# Mutating a minibinder against a putative quinol monooxygenase

The target is a putative quinol monooxygenase from Pseudomonadota.

Target sequence: MSETALTALGVVRAKPGQERELGRRMAALLDPTRAEPGCIAYDLFQSTEDPAVWVLLERWRSAADLDAHVVTDHFAGFLARSDEVLDRPPDNFRLRRWPPDDLRVVS

Starting binder, the first working design: RSLTEDELYRELERLIREAEREGVAVARFDVEGRSVSFVVYKFRGRVYFGNPSELTPARVLERLQRRFPEVEFRR

In silico complex, binder last:
């Protein structure tokens, strides 16, 4: 039960001059990704300090649901042409909330 | 529905070659009773092999690494 939900972070960096185009392409992922059965949240952010840096903060019902996401047409379509707008391959991180519930002490 | 290790190797070899040609290739296969997704993509001429679930059998992965030393295998 406690292992079903997953937080994920996607971090990408735009080529110089491609910051807005990268943002447009990532924004196009929002509606189709949010429509996936396992997607709890899928939110796009741009760094206020470096406009090339964009972040997707993701919540999935399970690791299996995130696994299903990577074979969707909208995700594969983004990856297929991503070197047109990205400075480097995407970074992805799977995250757990810290501390775990069983380590926290409530007073 | 589950692939043998030889069948999985051949399917993943095909996927890598497809990504080399098309820029991206994705597939799901049953591996040891679990559905596992694979994403392979080309970025500036280099192929990146992704396995977000990390369920690829070690022997298959090692065989792919030997066959495709230029491919970047990611977690």
């Amino acid at each position: 039960m406690s292992e079903t939900a997953l937080t994920a972070l996607g971090v990408v960096r735009a080529k110089p001059g491609q910051e807005r185009e990268l943002g447009r392409r990532m924004a196009a992922l929002l509606d189709p990704t949010r429509a996936e059965p396992g997607c709890i949240a899928y939110d796009l952010f741009q760094s206020t300090e470096d406009p090339a840096v964009w972040v997707l903060l993701e919540r999935w019902r399970s690791a299996a649901d995130l696994d299903a996401h990577v074979v969707t047409d909208h995700f594969a379509g983004f990856l297929a042409r991503s070197d047109e707008v990205l400075d480097r391959p995407p970074d992805n991180f799977r995250l757990r909330r810290w501390p775990p519930d069983d380590l926290r002490v409530v007073s | 529905r589950s692939l043998t290790e030889d069948e999985l190797y051949r399917e993943l070899e095909r996927l890598i070659r497809e990504a080399e040609r098309e820029g991206v290739a994705v597939a799901r296969f049953d591996v040891e009773g679990r559905s596992v997704s694979f994403v392979v993509y080309k970025f500036r001429g280099r192929v990146y092999f992704g396995n977000p679930s990390e369920l690829t059998p070690a022997r298959v992965l090692e065989r792919l690494q030997r066959r495709f030393p230029e491919v970047e295998f990611r977690r």

All structures and binding effects here come from computation, and none has been measured.

## 1. R28Q and S53L

Binder Arg28, on the first strand, rests against target Ala68 and Val71, while Ser53, in a loop, grazes target Asp67 and Arg94. Do R28Q and S53L strengthen the binder's hold?

No, predicted binding gets much weaker. Gln28 only skims the target, Leu53 finds no steady partner, and binder Ser37 loses hydrogen bonds to target Asp67. Glutamine may be too short to replace arginine's packing, though either mutation could be responsible.

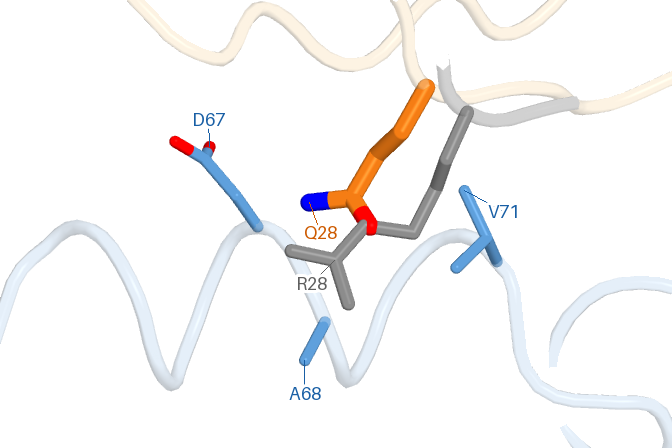
R28Q near target Asp67, Ala68 and Val71, with the old side chain gray, the new one orange and target residues blue. The close-ups each come from a single predicted structure, whose polar contacts are dashed; the text follows the consensus of the predictions, so the two can differ.

## 2. R28H and F43Y

Binder Phe43, on the second strand, nestles among target Asp83, Leu86, Arg88 and Pro89. Is binding impaired by F43Y together with R28H, which replaces the arginine lying on target Ala68 and Val71?

Yes, it is predicted to be severely impaired. The binder has no reliable placement, so there are no contacts to explain the loss or separate the mutations.

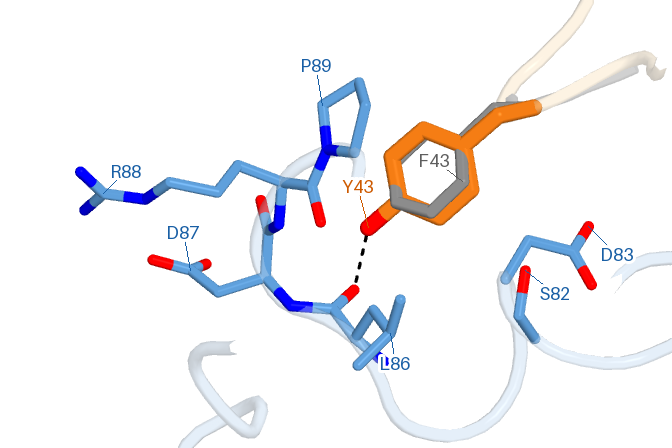
F43Y with target Ser82, Asp83, Leu86, Asp87, Arg88 and Pro89.

## 3. V36L and S37G

On the binder's second strand, Val36 brushes target Asp67, and Ser37 packs against and hydrogen-bonds to it. Do V36L and S37G compromise binding?

They don't; they strengthen it in the model, and this becomes the working design. Leu36 and Gly37 touch the target only lightly, but binder Asn51 gains a hydrogen bond to the backbone of target Asn92, and binder Glu54 a salt bridge to target Arg96. Binder Val39 now meets target Leu79 instead of Val70, suggesting that the pair lets the binder settle differently.

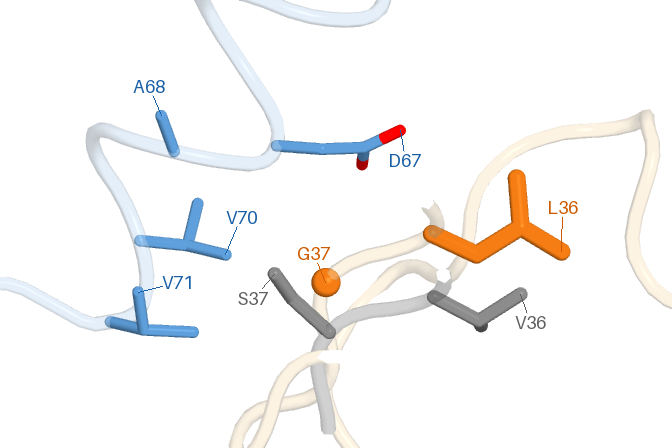
S37G and V36L beside target Asp67, Ala68, Val70 and Val71.

## 4. V39L

Consider V39L, at the second-strand valine resting on target Leu79. Does it raise, lower or preserve binding?

It lowers predicted binding sharply, so Val39 stays. Leu39 reaches target Phe75 as well as Leu79, and binder Pro52 picks up target Val70 and Arg94, but the new links from binder Asn51 and Glu54 disappear. The longer side chain probably nudges the binder out of position.

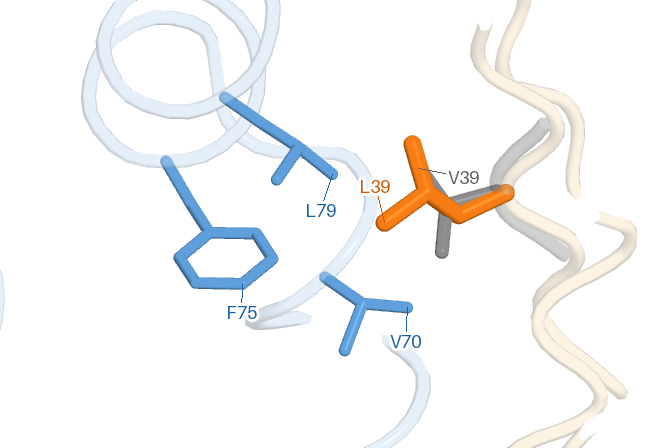
V39L with target Val70, Phe75 and Leu79.

## 5. S35A and Y41R

Along the binder's second strand, Ser35 grazes target Ala64 and Asp67, and Tyr41 covers target Leu79, Pro89 and Pro90. If only improvements are worth keeping, does S35A with Y41R qualify?

It doesn't; predicted binding falls steeply. Ala35 remains peripheral. Arg41 hydrogen-bonds to target Ser82 and the Leu79 backbone but leaves both prolines, and binder Val24, Arg44 and Asn51 lose contacts too. A charge plausibly suits this nonpolar patch less than a ring does, although Y41R is not tested alone.

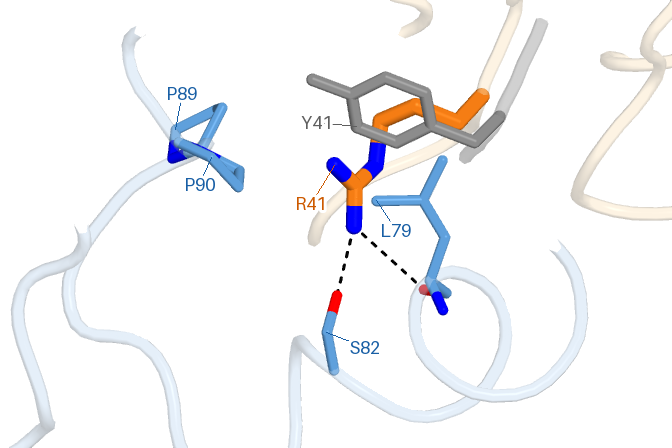
Y41R among target Leu79, Ser82, Pro89 and Pro90.

## 6. F49M

Binder Phe49, on the third strand, has no steady contact with the target. Does F49M leave affinity intact?

Yes, predicted affinity is about the same, and the working design is unchanged. Met49 also stays clear of the target. The salt bridge from binder Glu54 to target Arg96 vanishes, which suggests that it contributes little by itself.

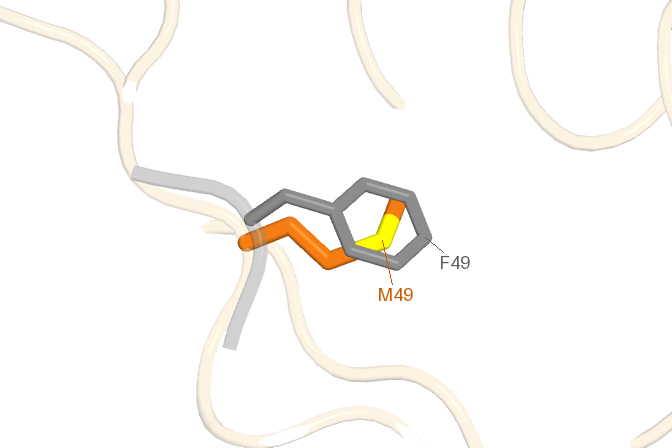
F49M, with no target residue near enough to draw.

## 7. S53G

Binder Ser53 sits in its loop, just within reach of target Asp67 and Arg94. Does S53G tighten the hold on the target?

No, modelled binding gets weaker. Gly53 makes no lasting contact, and neighbors Asn51 and Glu54 let go of target Asn92 and Arg96. Serine may help hold a loop shape that flexible glycine cannot maintain.

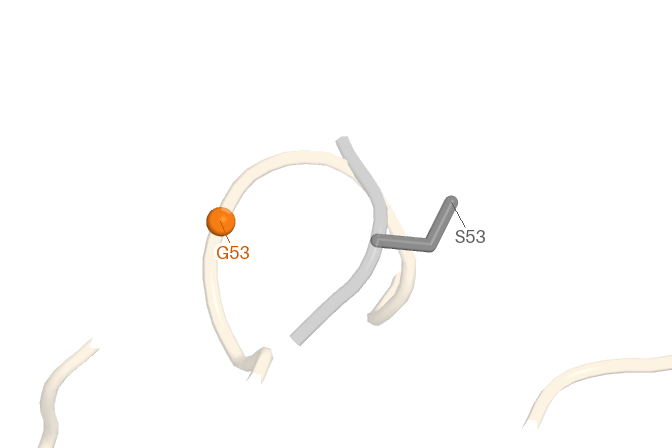
S53G, with the old binder overlaid on the new pose and no target residue close enough to show.

## 8. V26W and R28Y

On the binder's first strand, Val26 leans on target Val71, and Arg28 on Ala68 and Val71. Is binding impaired by V26W with R28Y?

Yes, heavily, according to the prediction, and the pair is dropped. No dependable pose emerges. Bulky rings side by side might crowd the target helix, but there are no contacts to confirm that.

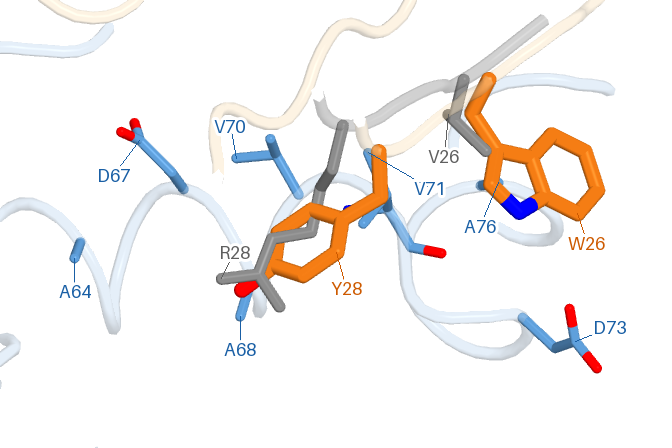
R28Y and V26W with target Ala64, Asp67, Ala68, Val70, Val71, Asp73 and Ala76.

## 9. S53R

Does S53R, which puts a long, charged side chain where the binder's serine brushes target Asp67 and Arg94, compromise binding?

Yes, predicted binding is compromised. Arg53 finds no stable partner, and binder Asn51 and Glu54 again lose their links. Since both removing and enlarging the side chain have this effect, serine probably suits the loop's conformation. Ser53 stays.

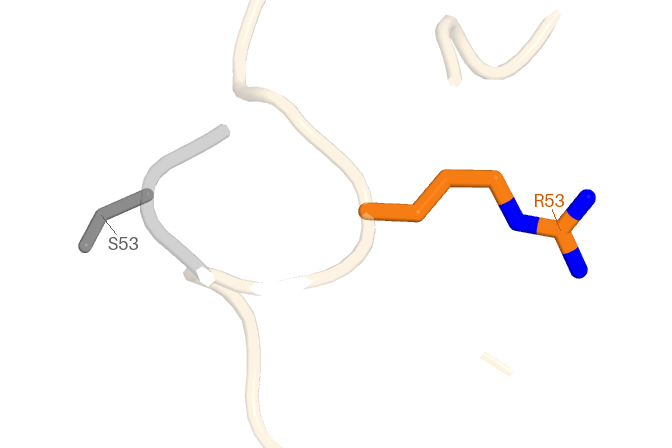
S53R, with the old binder superimposed on the new pose and no target residue in drawing range.

## 10. V24M and L36R

Binder Val24, on the first strand, sits against target Ala76 and Ala80, while Leu36 skims target Asp67. Do V24M and L36R raise, lower or preserve binding?

They lower it in the model and are set aside. Met24 adds target Leu79, but Arg36 forms no salt bridge with Asp67, and the links from binder Asn51 and Glu54 are lost. Either larger residue could be shifting the fit.

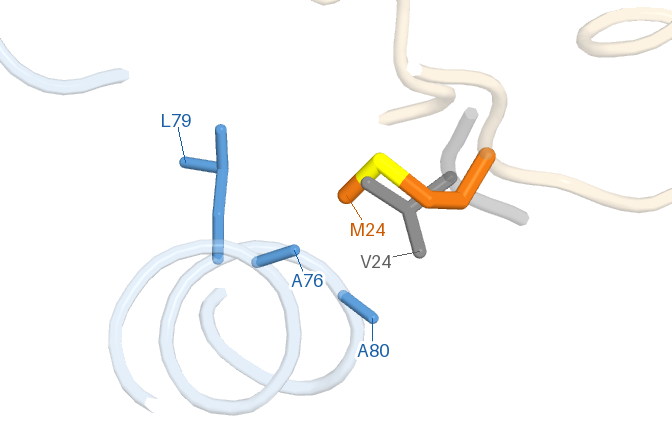
V24M against target Ala76, Leu79 and Ala80.

## 11. V26K and E54P

Binder Val26 contacts target Val71, and Glu54, in the loop, pairs with target Arg96. Does V26K with E54P qualify as an improvement?

It does; predicted binding goes up, making this the working design. Lys26 lies along target Val71, Thr72, Asp73 and Ala76, hydrogen-bonds to the Val71 backbone and forms a salt bridge with Asp73. Pro54 trades the old bridge for packing against target Arg94. Lysine's hydrocarbon stem and charged tip seem well matched to this spot, and proline may stiffen the loop, but their shares are unknown.

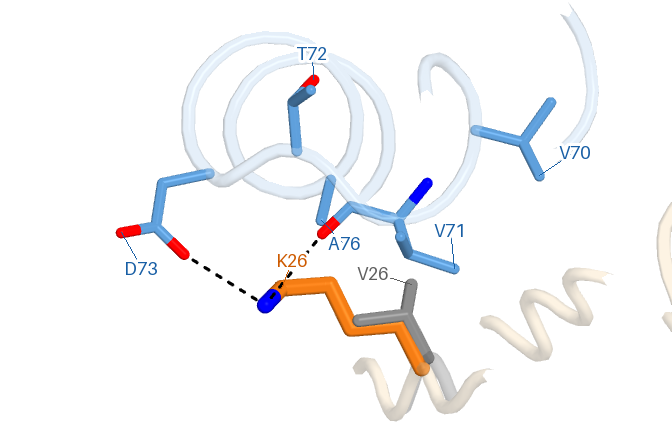
V26K with target Val70, Val71, Thr72, Asp73 and Ala76.

## 12. G50Y

Binder Gly50, on the third strand, has no side chain and no steady target contact. Does G50Y leave affinity where it was?

No, predicted affinity increases, and the mutation joins the working design. Tyr50 presses against target Val70, Phe75 and Asn92. Binder Pro52 gains packing with target Leu66, Asp67 and Val70, although binder Tyr41 leaves Pro89. The ring likely fills a largely nonpolar space that glycine leaves empty.

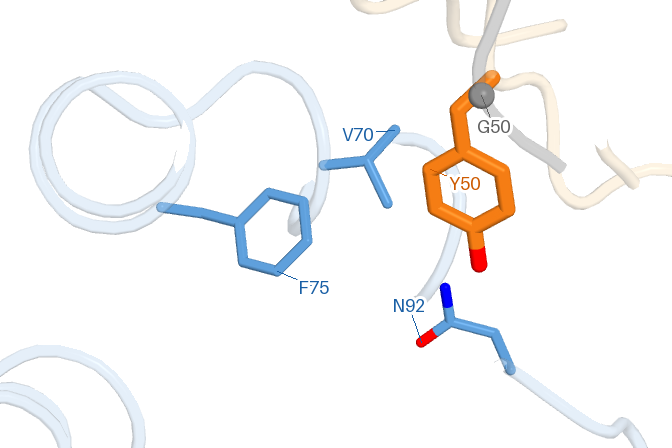
G50Y among target Val70, Phe75 and Asn92.

## 13. F43M and P52I

Binder Phe43 contacts target Ser82, Asp83, Leu86, Arg88 and Pro89. Loop residue Pro52 rests on target Leu66, Asp67 and Val70, with a backbone hydrogen bond to Arg94. Do F43M and P52I strengthen binding?

No, predicted binding stays roughly level, and neither is kept. Met43 retains phenylalanine's partners, whereas Ile52 only grazes Arg94. Binder Tyr50 extends to target Leu79 and Pro90, and binder Arg44 forms a salt bridge with Asp83, perhaps offsetting the losses.

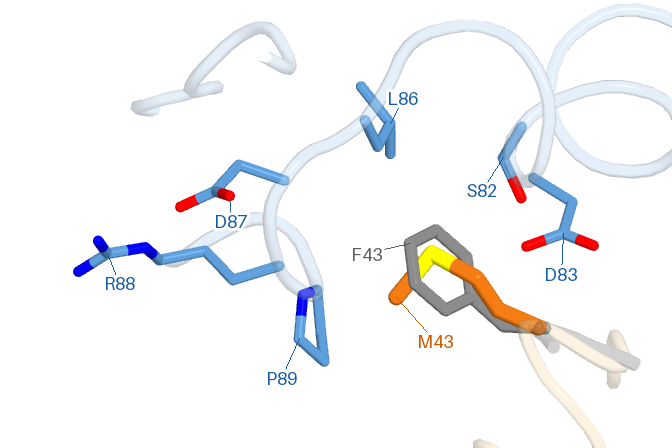
F43M with target Ser82, Asp83, Leu86, Asp87, Arg88 and Pro89.

## 14. K26R and V39Y

Binder Lys26 spans target Val71, Thr72, Asp73 and Ala76, and Val39 touches target Leu79. Is binding impaired by K26R with V39Y?

Yes, the predicted loss is large. Arg26 keeps the hydrogen bond and salt bridge but packs less widely. Tyr39 adds target Phe75 and Ala76, while binder Val24, Phe43 and Arg44 lose contacts. Given design 4, bulk at position 39 is the likelier cause, though K26R may contribute.

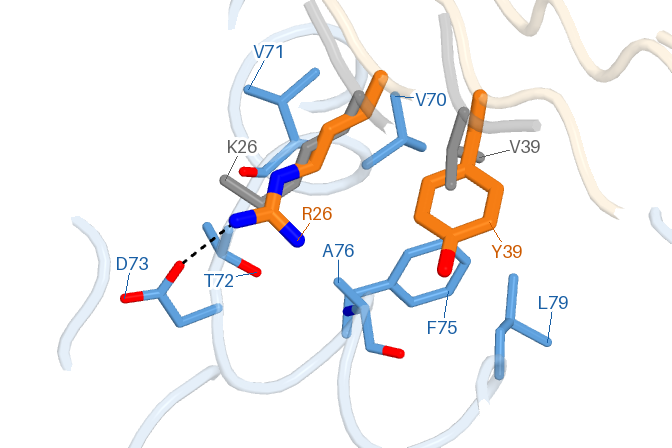
K26R and V39Y with target Val70, Val71, Thr72, Asp73, Phe75, Ala76 and Leu79.

## 15. S35F

Binder Ser35, on the second strand, only just reaches target Asp67. Does S35F compromise binding?

No, predicted binding is intact, but without a gain Ser35 stays. Phe35 lies against target Ala64, Asp67 and Ala68, while binder Arg28 loses Ala68. The ring may simply exchange one patch of packing for another.

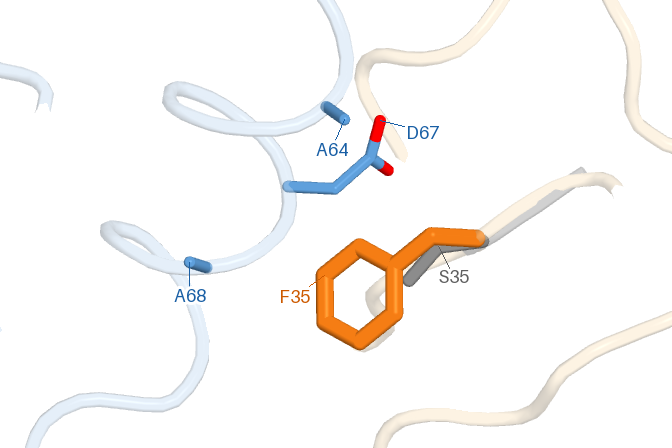
S35F beside target Ala64, Asp67 and Ala68.

## 16. D6E

Consider D6E, in the binder's first helix, where Asp6 has no steady target contact. Does it raise, lower or preserve binding?

It preserves predicted binding and is not carried forward. Glu6 has the same charge and is likewise away from the interface, so little change would be expected.

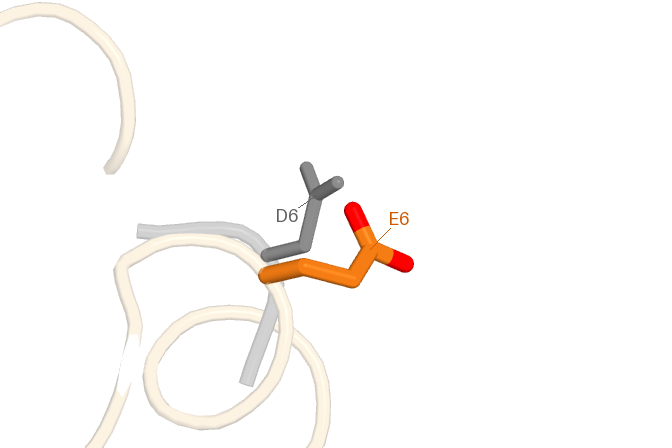
D6E, with no target residue close enough to appear.

## 17. R44K

Binder Arg44, in a loop, lies against target Asp83 and hydrogen-bonds to the backbones of Asp83, Leu86 and Asp87, near the like charge of target Lys15. Does R44K earn a place by improving binding?

It doesn't; predicted binding is flat. Lys44 still holds Asp83 and the Asp87 backbone. It loses the bond to Leu86 but no longer sits close to Lys15, and binder Phe43 gains Asp87. These changes may roughly cancel.

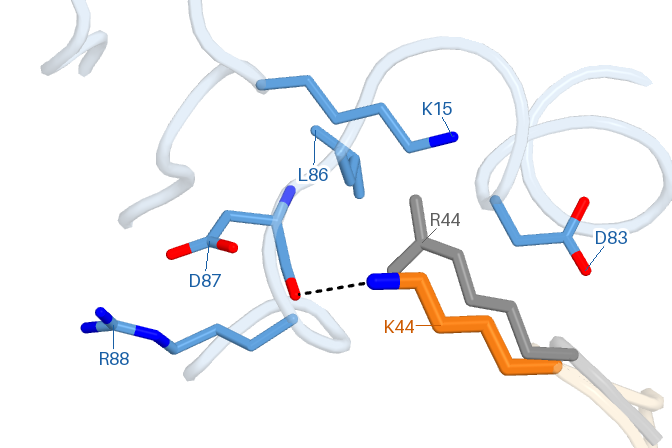
R44K with target Lys15, Asp83, Leu86, Asp87 and Arg88.

## What does this target want from a binder?

Design 12 is the best overall, carrying V26K, V36L, S37G, G50Y and E54P. Its predicted binding is far better than the starting binder's, and its interface is confidently modelled.

Final sequence: RSLTEDELYRELERLIREAEREGVAKARFDVEGRSLGFVVYKFRGRVYFYNPSPLTPARVLERLQRRFPEVEFRR

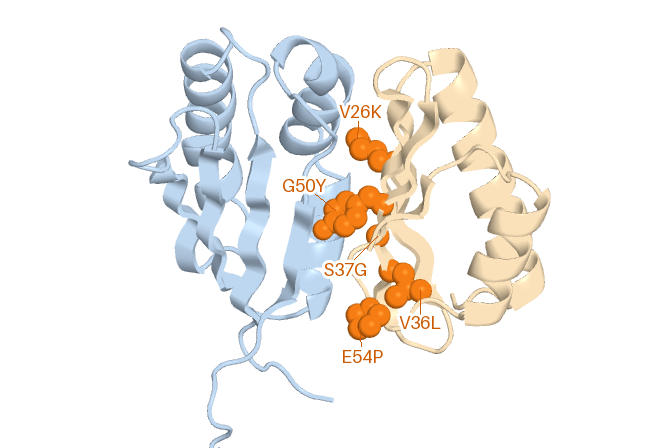
The final complex, with the target pale blue, the binder pale orange and side chains that differ from the start as orange spheres.

The predictions favor binder strands that fit closely against the target's helices. At the center, they favor an aromatic residue at binder position 50, against target Val70, Phe75 and Asn92, the only gain traced to a single mutation. Nearby, they favor compact Val39 and aromatic Tyr41 on target Leu79, and Val24 on Ala76 and Ala80.

Along one edge, the favored arrangement has binder Lys26 paired with target Asp73, Arg28 over Ala68 and Val71, and Gly37, introduced with Leu36, bonding through its backbone to Asp67. In the binder's loop, Pro52 and Pro54 contact target Arg94, with Ser53 between them.

At the other edge, the predictions accept phenylalanine or, alongside P52I, methionine at binder position 43, against target Leu86 and Pro89. Either arginine or lysine serves at 44, reaching the Asp87 backbone. Binder Tyr48 on target Pro89 and binder Arg74, paired with target Asp91, also belong to the interface but are never varied.

The predictions disfavor enlarging binder Val39 or replacing Ser53. Every design replacing Arg28 or Tyr41 also fares much worse, though always with a second mutation present. Extra contacts seem to help only when the surrounding fit survives.